Mutating a nanobody against the toxin RelG

The starting design is a nanobody (VHH) modelled against the toxin RelG, with its CDR2 loop lying across a helical face of the target. The structures and binding outcomes described here are all computed predictions, not measurements.

Target sequence: MIDIEWTEEALEDLNNLDKTVGKRILKKYTWLSLSFENIIPEPLSGEFEGTYKLRVGAWRIIYTFEKETILIRHVGHRRDVYKI

Starting nanobody: EVQLVESGGGLVQPGGSLRLSCAASGFTFSRSWMSWVRQAPGKGLEWIGRILLFDFTLYNPSLKSLVTISRDNSKNTLYLQMNSLRAEDTATYYCARDRPYVGSPGSNIYGLDYWGQGTTVTVSS

Co-folded model of the target and the binder:
Amino acid sequence: MIDIEWTEEALEDLNNLDKTVGKRILKKYTWLSLSFENIIPEPLSGEFEGTYKLRVGAWRIIYTFEKETILIRHVGHRRDVYKI
Amino acid sequence: EVQLVESGGGLVQPGGSLRLSCAASGFTFSRSWMSWVRQAPGKGLEWIGRILLFDFTLYNPSLKSLVTISRDNSKNTLYLQMNSLRAEDTATYYCARDRPYVGSPGSNIYGLDYWGQGTTVTVSS
Repeated sequence: MIDIEWTEEALEDLNNLDKTVGKRILKKYTWLSLSFENIIPEPLSGEFEGTYKLRVGAWRIIYTFEKETILIRHVGHRRDVYKI
Repeated sequence: EVQLVESGGGLVQPGGSLRLSCAASGFTFSRSWMSWVRQAPGKGLEWIGRILLFDFTLYNPSLKSLVTISRDNSKNTLYLQMNSLRAEDTATYYCARDRPYVGSPGSNIYGLDYWGQGTTVTVSS
């Protein structure tokens, strides 16, 4: 089992989700903590180097990984989470 | 001010059941992550489980079959239902406000920022 931390920004993203989406995000979060050893990280490209994504339907969990800890940085709809 | 007050502890026979309560005040209870933790005499802290937003629950795998965490947002009260109690379940039981920690290694207790005083459960014949 791996430790997963949330940034303040990611917690605010979670708090702003509707209940149905929020439950799906939390289910994926628990799956990640139990299954991390066996996942193949899906990296982002370009200016997001070192950053990874998990897909939850049309929603994305954006995280970084360092020193055996996953840091969840953002949660958002795919149309919004990659915008600059 | 954040306050958490546990109740419902006491003496129970092996095989019995008990429901603990945690009355919460001073924060938005319905939007908070909450945990139960226990400490057996002379032992370290053992995380029991947590209830997240949307009443999503997670449990310590070693205790999952014995406990159920729930809450009643209308009463600002967190509950721990324990069944099939054994002598090894003798402990002080704490409720705590849980938050997804900032920089903690490997332990589920590092996100707990406010704790109750605890309620003692003794399982004995």

Numbering runs sequentially along each chain, not by an antibody scheme. Target residues are labelled RelG, and all others belong to the binder. In CDR2, L52 rests on RelG L26, L53 on RelG L14 and N15, and L58 on RelG T30, while F54 and F56 cover the helix from RelG K19 to T30. W33 in CDR1 meets RelG Y29, and P100 in CDR3 meets RelG W6 and L11.

1. In the starting design, L53 lies against RelG L14 and N15, V102 grazes RelG W6, and G106 and S107 graze RelG D3. Does L53D/V102S/G106R/S107P weaken the binder's hold? Prediction: Yes, the hold is reduced, and the candidate is dropped. It has no reliable modelled position. Placing a charge where leucine packed may be costly, but no mutation can be singled out.

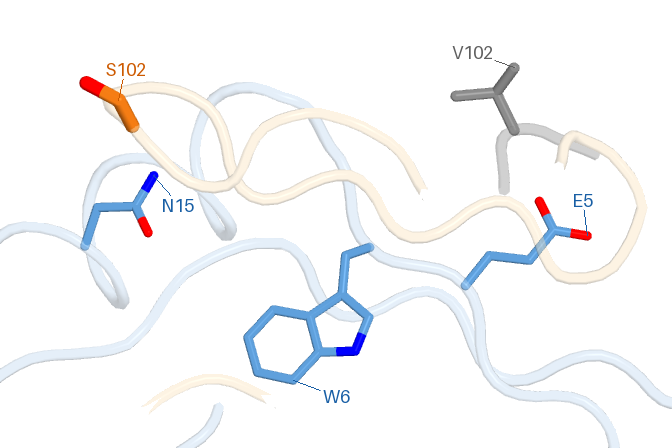
V102S is shown with the variant laid onto the earlier pose, the old side chain gray, the new one orange, and RelG E5, W6 and N15 blue. Dashes in these pictures mark polar contacts in a single prediction; the text goes by what most predictions agree on, which may be fewer bonds.

2. Y101 in CDR3 skims RelG D3, I4, E5 and W6. If only improvements are kept, does Y101R qualify? Prediction: It does not; binding is about flat. The arginine forms a salt bridge with RelG E5, whose benefit may be offset by the cost of stripping water from both charges.

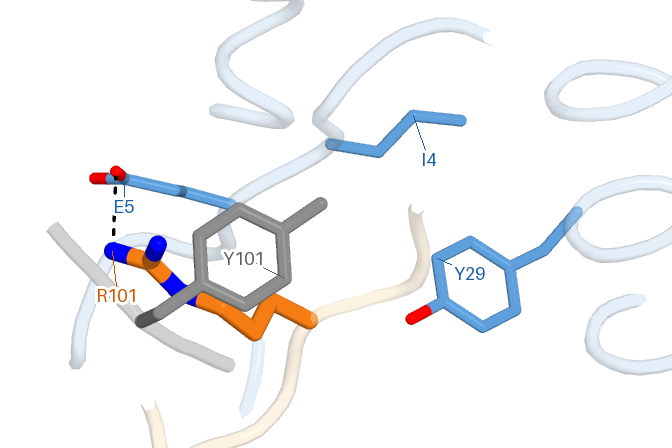
Y101R is shown near RelG I4, E5 and Y29, with the old binder laid onto the new pose.

3. F54 in CDR2 covers RelG K19, G22, K23 and L26. How does F54L compare with the best design so far? Prediction: It falls behind and is set aside. No dependable pose emerges. Glycine leaves a shallow patch on a helix, which a flat ring probably covers better than branched leucine.

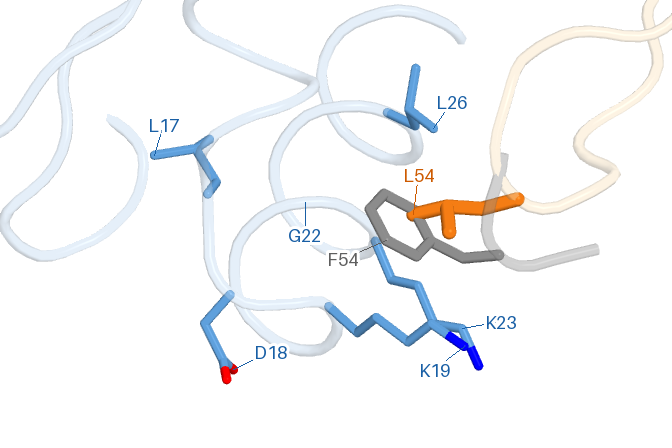
F54L is shown with RelG L17, D18, K19, G22, K23 and L26.

4. V102 in CDR3 only brushes RelG W6. What verdict describes the effect of V102I on binding? Prediction: Improvement. This becomes the best design so far. I102 nestles against RelG Y29, T30 and S33, and its backbone hydrogen-bonds to that of RelG I4. The larger hydrophobic side chain may help seat the loop there.

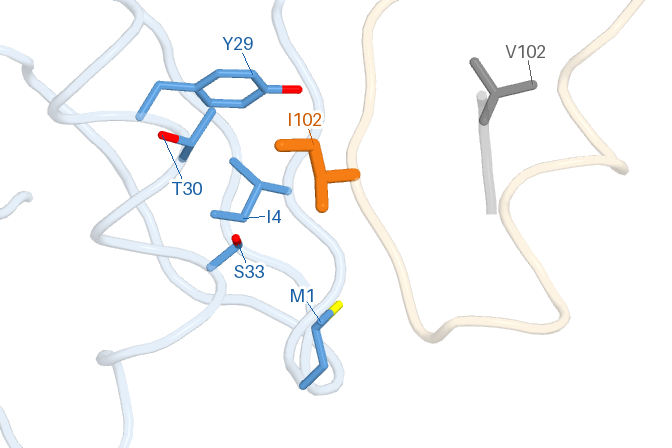
V102I is shown with RelG M1, I4, Y29, T30 and S33, the old binder laid onto the new pose.

5. L52, L53 and F54 together cover RelG L14, N15, K19, G22, K23 and L26, while S104 grazes RelG M1 and D3. Does L52M/L53G/F54L/S104F favor or disfavor binding? Prediction: It strongly disfavors binding and is discarded. The binder cannot be placed with confidence. F54L is already unfavorable alone, and removing the neighboring leucine side chain may compound the loss.

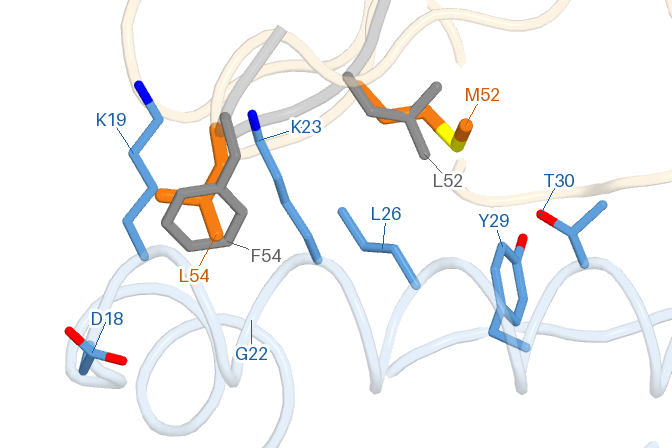
F54L and L52M are shown with RelG D18, K19, G22, K23, L26, Y29 and T30.

6. In CDR3, Y101 now leans on RelG E5, I102 engages RelG I4, Y29, T30 and S33, and N108 and Y110 make no lasting contact. Is Y101R/I102L/N108G/Y110R a gain or a loss? Prediction: A gain, and all four mutations carry forward. R101 lies against RelG E8 and forms a salt bridge with it, while R110 pairs with RelG D3. L102 merely brushes RelG E5, and G108 stays clear. The new charge pairs plausibly outweigh the lost isoleucine contacts, though no mutation's share is isolated.

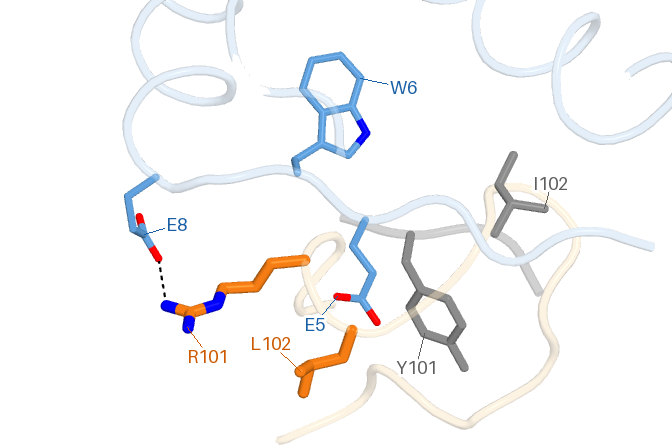
I102L and Y101R are shown with RelG E5, W6 and E8, the old binder laid onto the new pose.

7. F54 now spans RelG L14, L17, K19, G22, K23 and L26. Does F54S loosen the hold on the target? Prediction: Yes, greatly, so F54 stays. The candidate finds no convincing pose, probably because small, polar serine cannot replace the ring's broad hydrophobic surface.

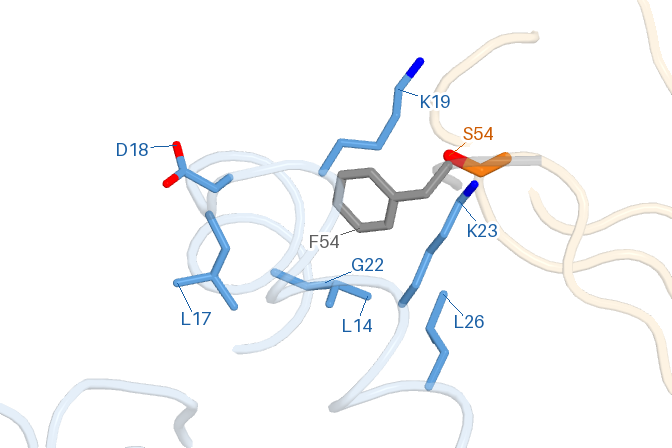
F54S is shown with RelG L14, L17, D18, K19, G22, K23 and L26.

8. F54 occupies that same patch, P100 touches RelG L11, R101 pairs with RelG E8, and P105 rests on RelG Y29, T30 and S33. Does F54W/P100L/R101K/P105A earn a place as an improvement? Prediction: It does not; binding drops sharply. Its pose is too uncertain to explain why. Tryptophan may be too bulky, and losing both prolines may slacken CDR3.

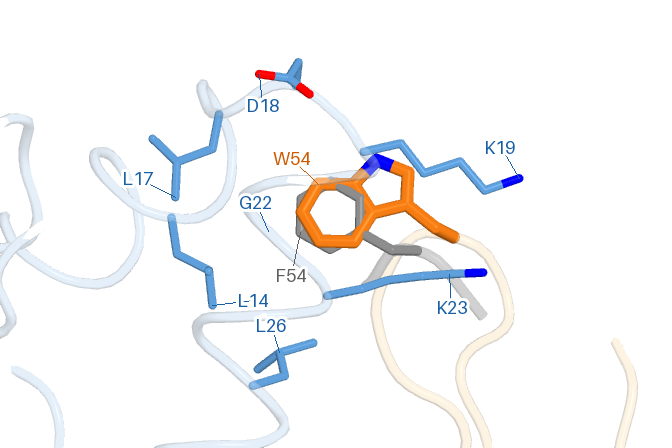
F54W is shown with RelG L14, L17, D18, K19, G22, K23 and L26.

9. In CDR3, D98 and R99 have no consistent target partner, and G103 skims RelG I4 and Y29. How does D98A/R99N/G103K stack up against the best design so far? Prediction: It is far ahead and takes its place. K103 lies against RelG T69, while A98 and N99 still lack partners. Elsewhere, L52 gains RelG Y29, R101 gains RelG L11, and P100 forms a backbone-to-backbone hydrogen bond with RelG W6. This suggests that the loop settles into a better fit, with the credit belonging to the mutations as a set.

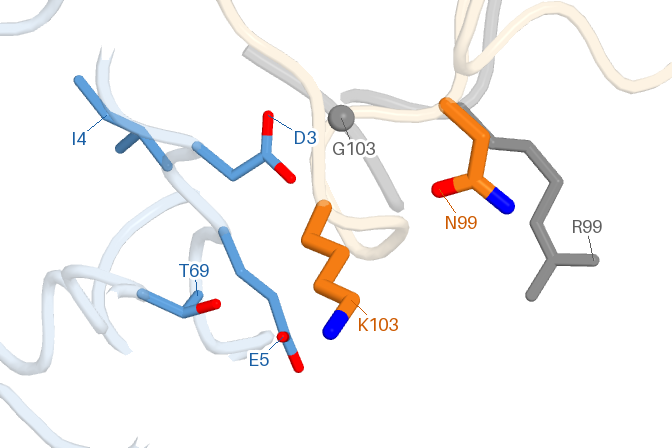
G103K and R99N are shown with RelG D3, I4, E5 and T69.

10. F54 covers its helical patch, L102 brushes RelG I4 and E5, K103 meets RelG T69, and the S104 backbone bonds to that of RelG I4. What follows from F54Q/L102N/K103L/S104Y? Prediction: Decline. The drop is large, and the candidate is dropped. No trustworthy pose results. Polar glutamine at position 54 is a likely contributor, though it is not tested alone.

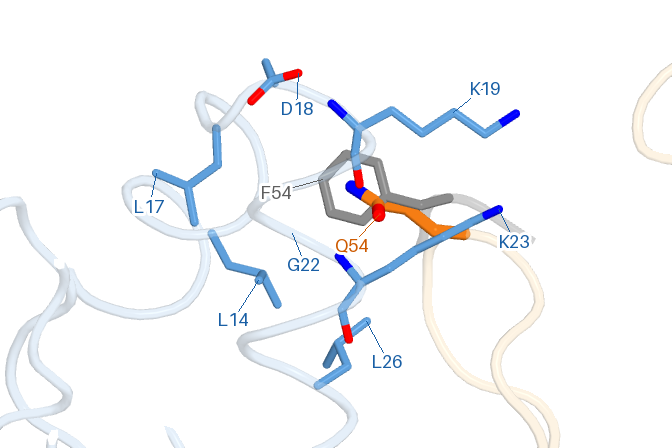
F54Q is shown with RelG L14, L17, D18, K19, G22, K23 and L26.

11. R101 lies along RelG E8 and L11, forming a salt bridge with the glutamate. Is R101P favorable or unfavorable for binding? Prediction: Strongly unfavorable, so R101 stays. Proline keeps only RelG L11. Although P105 gains packing against RelG Y29 and S33, W33 loses RelG W6 and L26, and L52 loses RelG Y29. Beyond removing the charge, proline probably bends the loop enough to disturb other contacts.

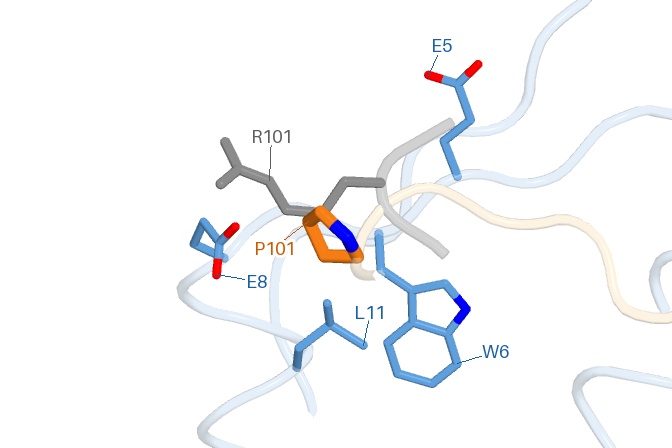
R101P is shown with RelG E5, W6, E8 and L11.

12. W33 in CDR1 sits against RelG W6, L26 and Y29. Would W33L be a gain or a loss? Prediction: A large loss, and it is not kept. The binder's placement becomes uncertain. Leucine is probably too small to span these aromatic and aliphatic side chains.

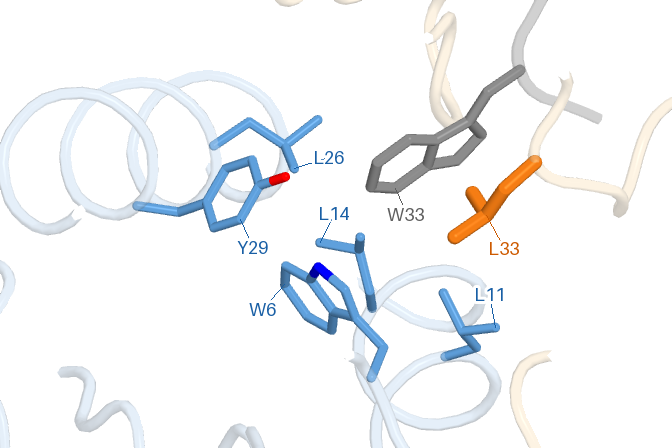
W33L is shown with RelG W6, L11, L14, L26 and Y29.

13. R31 in CDR1 pairs with RelG E12 and touches RelG N15, and W33 meets RelG W6, L26 and Y29. F56 covers RelG K23, L26, K27 and T30, and R110 pairs with RelG D3. Does R31N/W33F/F56Y/R110Y reduce the hold? Prediction: Yes, severely, and none is retained. N31 hydrogen-bonds to RelG N15, F33 touches RelG W6, L11 and Y29, Y56 keeps RelG L26 and K27, and Y110 disengages. F54, R101 and K103 also shed contacts. The lost salt bridges and the smaller ring at position 33 are both plausible causes.

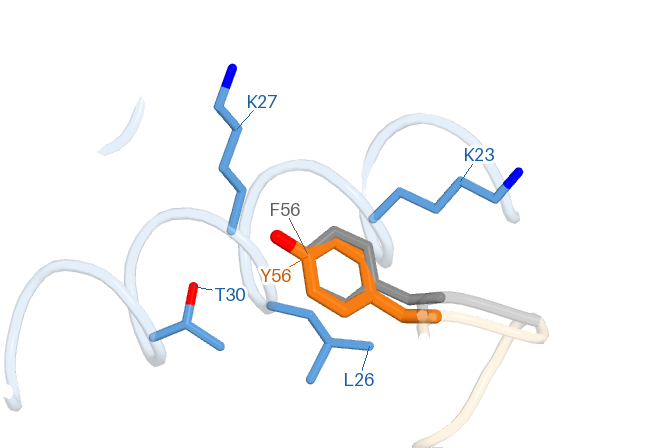
F56Y is shown with RelG K23, L26, K27 and T30.

14. L102 makes only glancing contact with RelG I4 and E5. Does L102M qualify as an improvement? Prediction: It does not; binding is essentially unchanged, and L102 stays. Methionine brushes the same residues, suggesting that this side chain contributes little in the present loop arrangement.

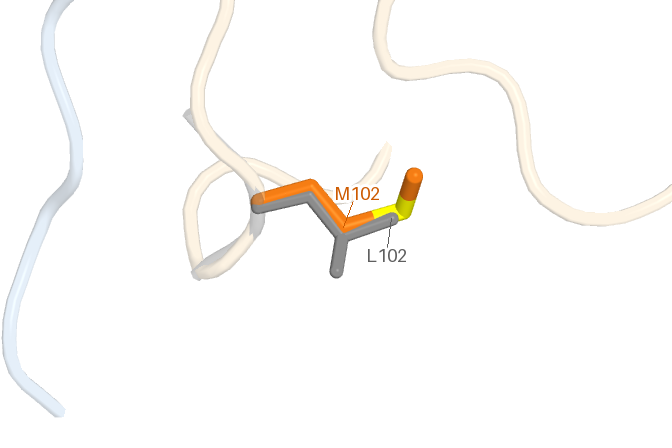
L102M is shown with no RelG residue close enough to be drawn.

15. L53 rests on RelG L14 and N15, F54 covers the patch around RelG G22, and S104 bonds to the RelG I4 backbone. Where does L53N/F54S/S104R stand against the best design so far? Prediction: Far behind, and it is set aside. The binder adopts a different pose, with N53 and S54 hydrogen-bonding to RelG N15 and R104 lacking a regular partner. These polar bonds apparently cannot repay the lost hydrophobic packing and backbone pairing.

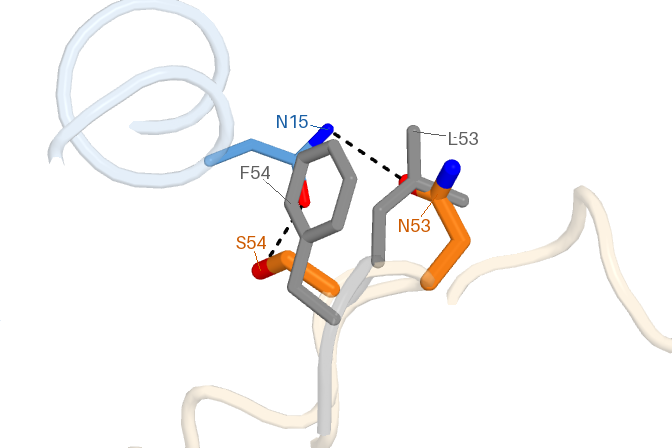
F54S and L53N are shown with RelG N15, the old binder laid onto the new pose.

16. R31 engages RelG E12 and N15, and S104 bonds to RelG I4. P105 touches RelG M1 and makes a backbone hydrogen bond to RelG S33. Which word sums up R31N/S104K/P105H? Prediction: Decline. It is steep, and the candidate is discarded. N31 only grazes RelG N15, K104 disengages, and H105 skims RelG D3, I4 and Y29. F56 also loses RelG T30, and R110 loses its salt bridge. Lost charge pairing and an unseated CDR3 may both contribute.

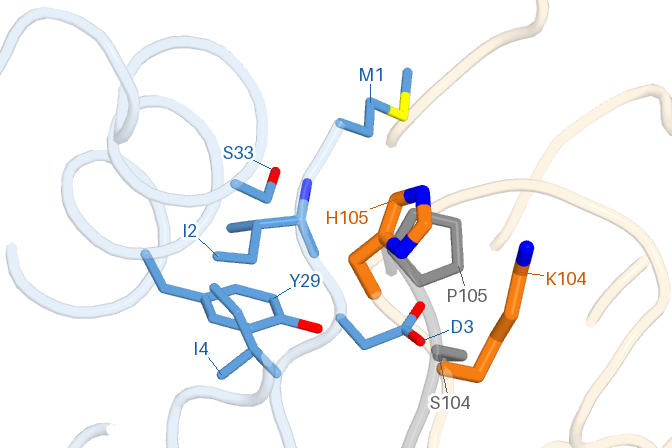
P105H and S104K are shown with RelG M1, I2, D3, I4, Y29 and S33.

17. F56 in CDR2 lies across RelG K23, L26, K27 and T30. Does F56Y alone favor or disfavor binding? Prediction: It does neither appreciably, so F56 stays. Tyrosine keeps these contacts except RelG T30, suggesting that either ring serves and that candidate 13 suffers mainly from its other mutations.

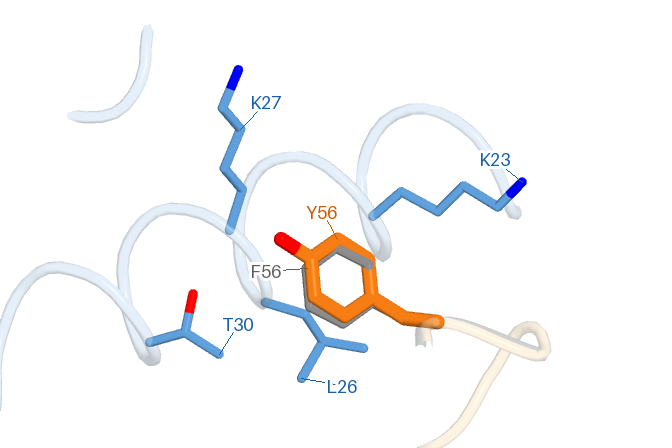
F56Y is shown beside RelG K23, L26, K27 and T30.

The overall best is candidate 9, which differs from the start by D98A/R99N/Y101R/V102L/G103K/N108G/Y110R, all in CDR3. It has a confidently modelled interface and is predicted to bind far better than the starting design.

Final nanobody: EVQLVESGGGLVQPGGSLRLSCAASGFTFSRSWMSWVRQAPGKGLEWIGRILLFDFTLYNPSLKSLVTISRDNSKNTLYLQMNSLRAEDTATYYCARANPRLKSPGSGIRGLDYWGQGTTVTVSS

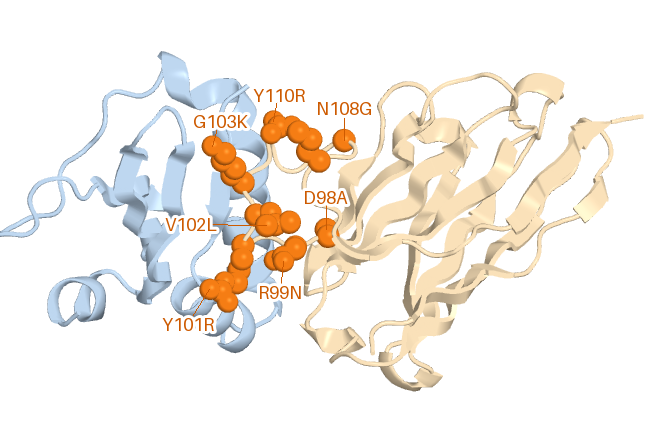
The whole final complex is shown with RelG pale blue, the binder pale orange, and the side chains that differ from the start as orange spheres.

Against RelG, the predictions favor a hydrophobic, aromatic surface on the target's helices. It centers on F54 over RelG G22 and W33 against RelG W6, L26 and Y29, supported by leucines at 52, 53 and 58 and either phenylalanine or tyrosine at 56. Around it, they favor arginines at 31, 101 and 110, facing RelG E12, E8 and D3 respectively. The evidence for 31 and 110 comes only from combined mutations, and a new salt bridge alone need not help.

The favored CDR3 pairs its backbone with the target's first strand, P100 with RelG W6 and S104 with RelG I4, and carries A98, N99 and K103 together. In that arrangement, position 102 accepts leucine or methionine. The clearest things to avoid are a smaller or polar side chain at 54, leucine at 33 and proline at 101. Combinations that strip away CDR2 packing, the salt bridges or the backbone pairing are also predicted to weaken binding.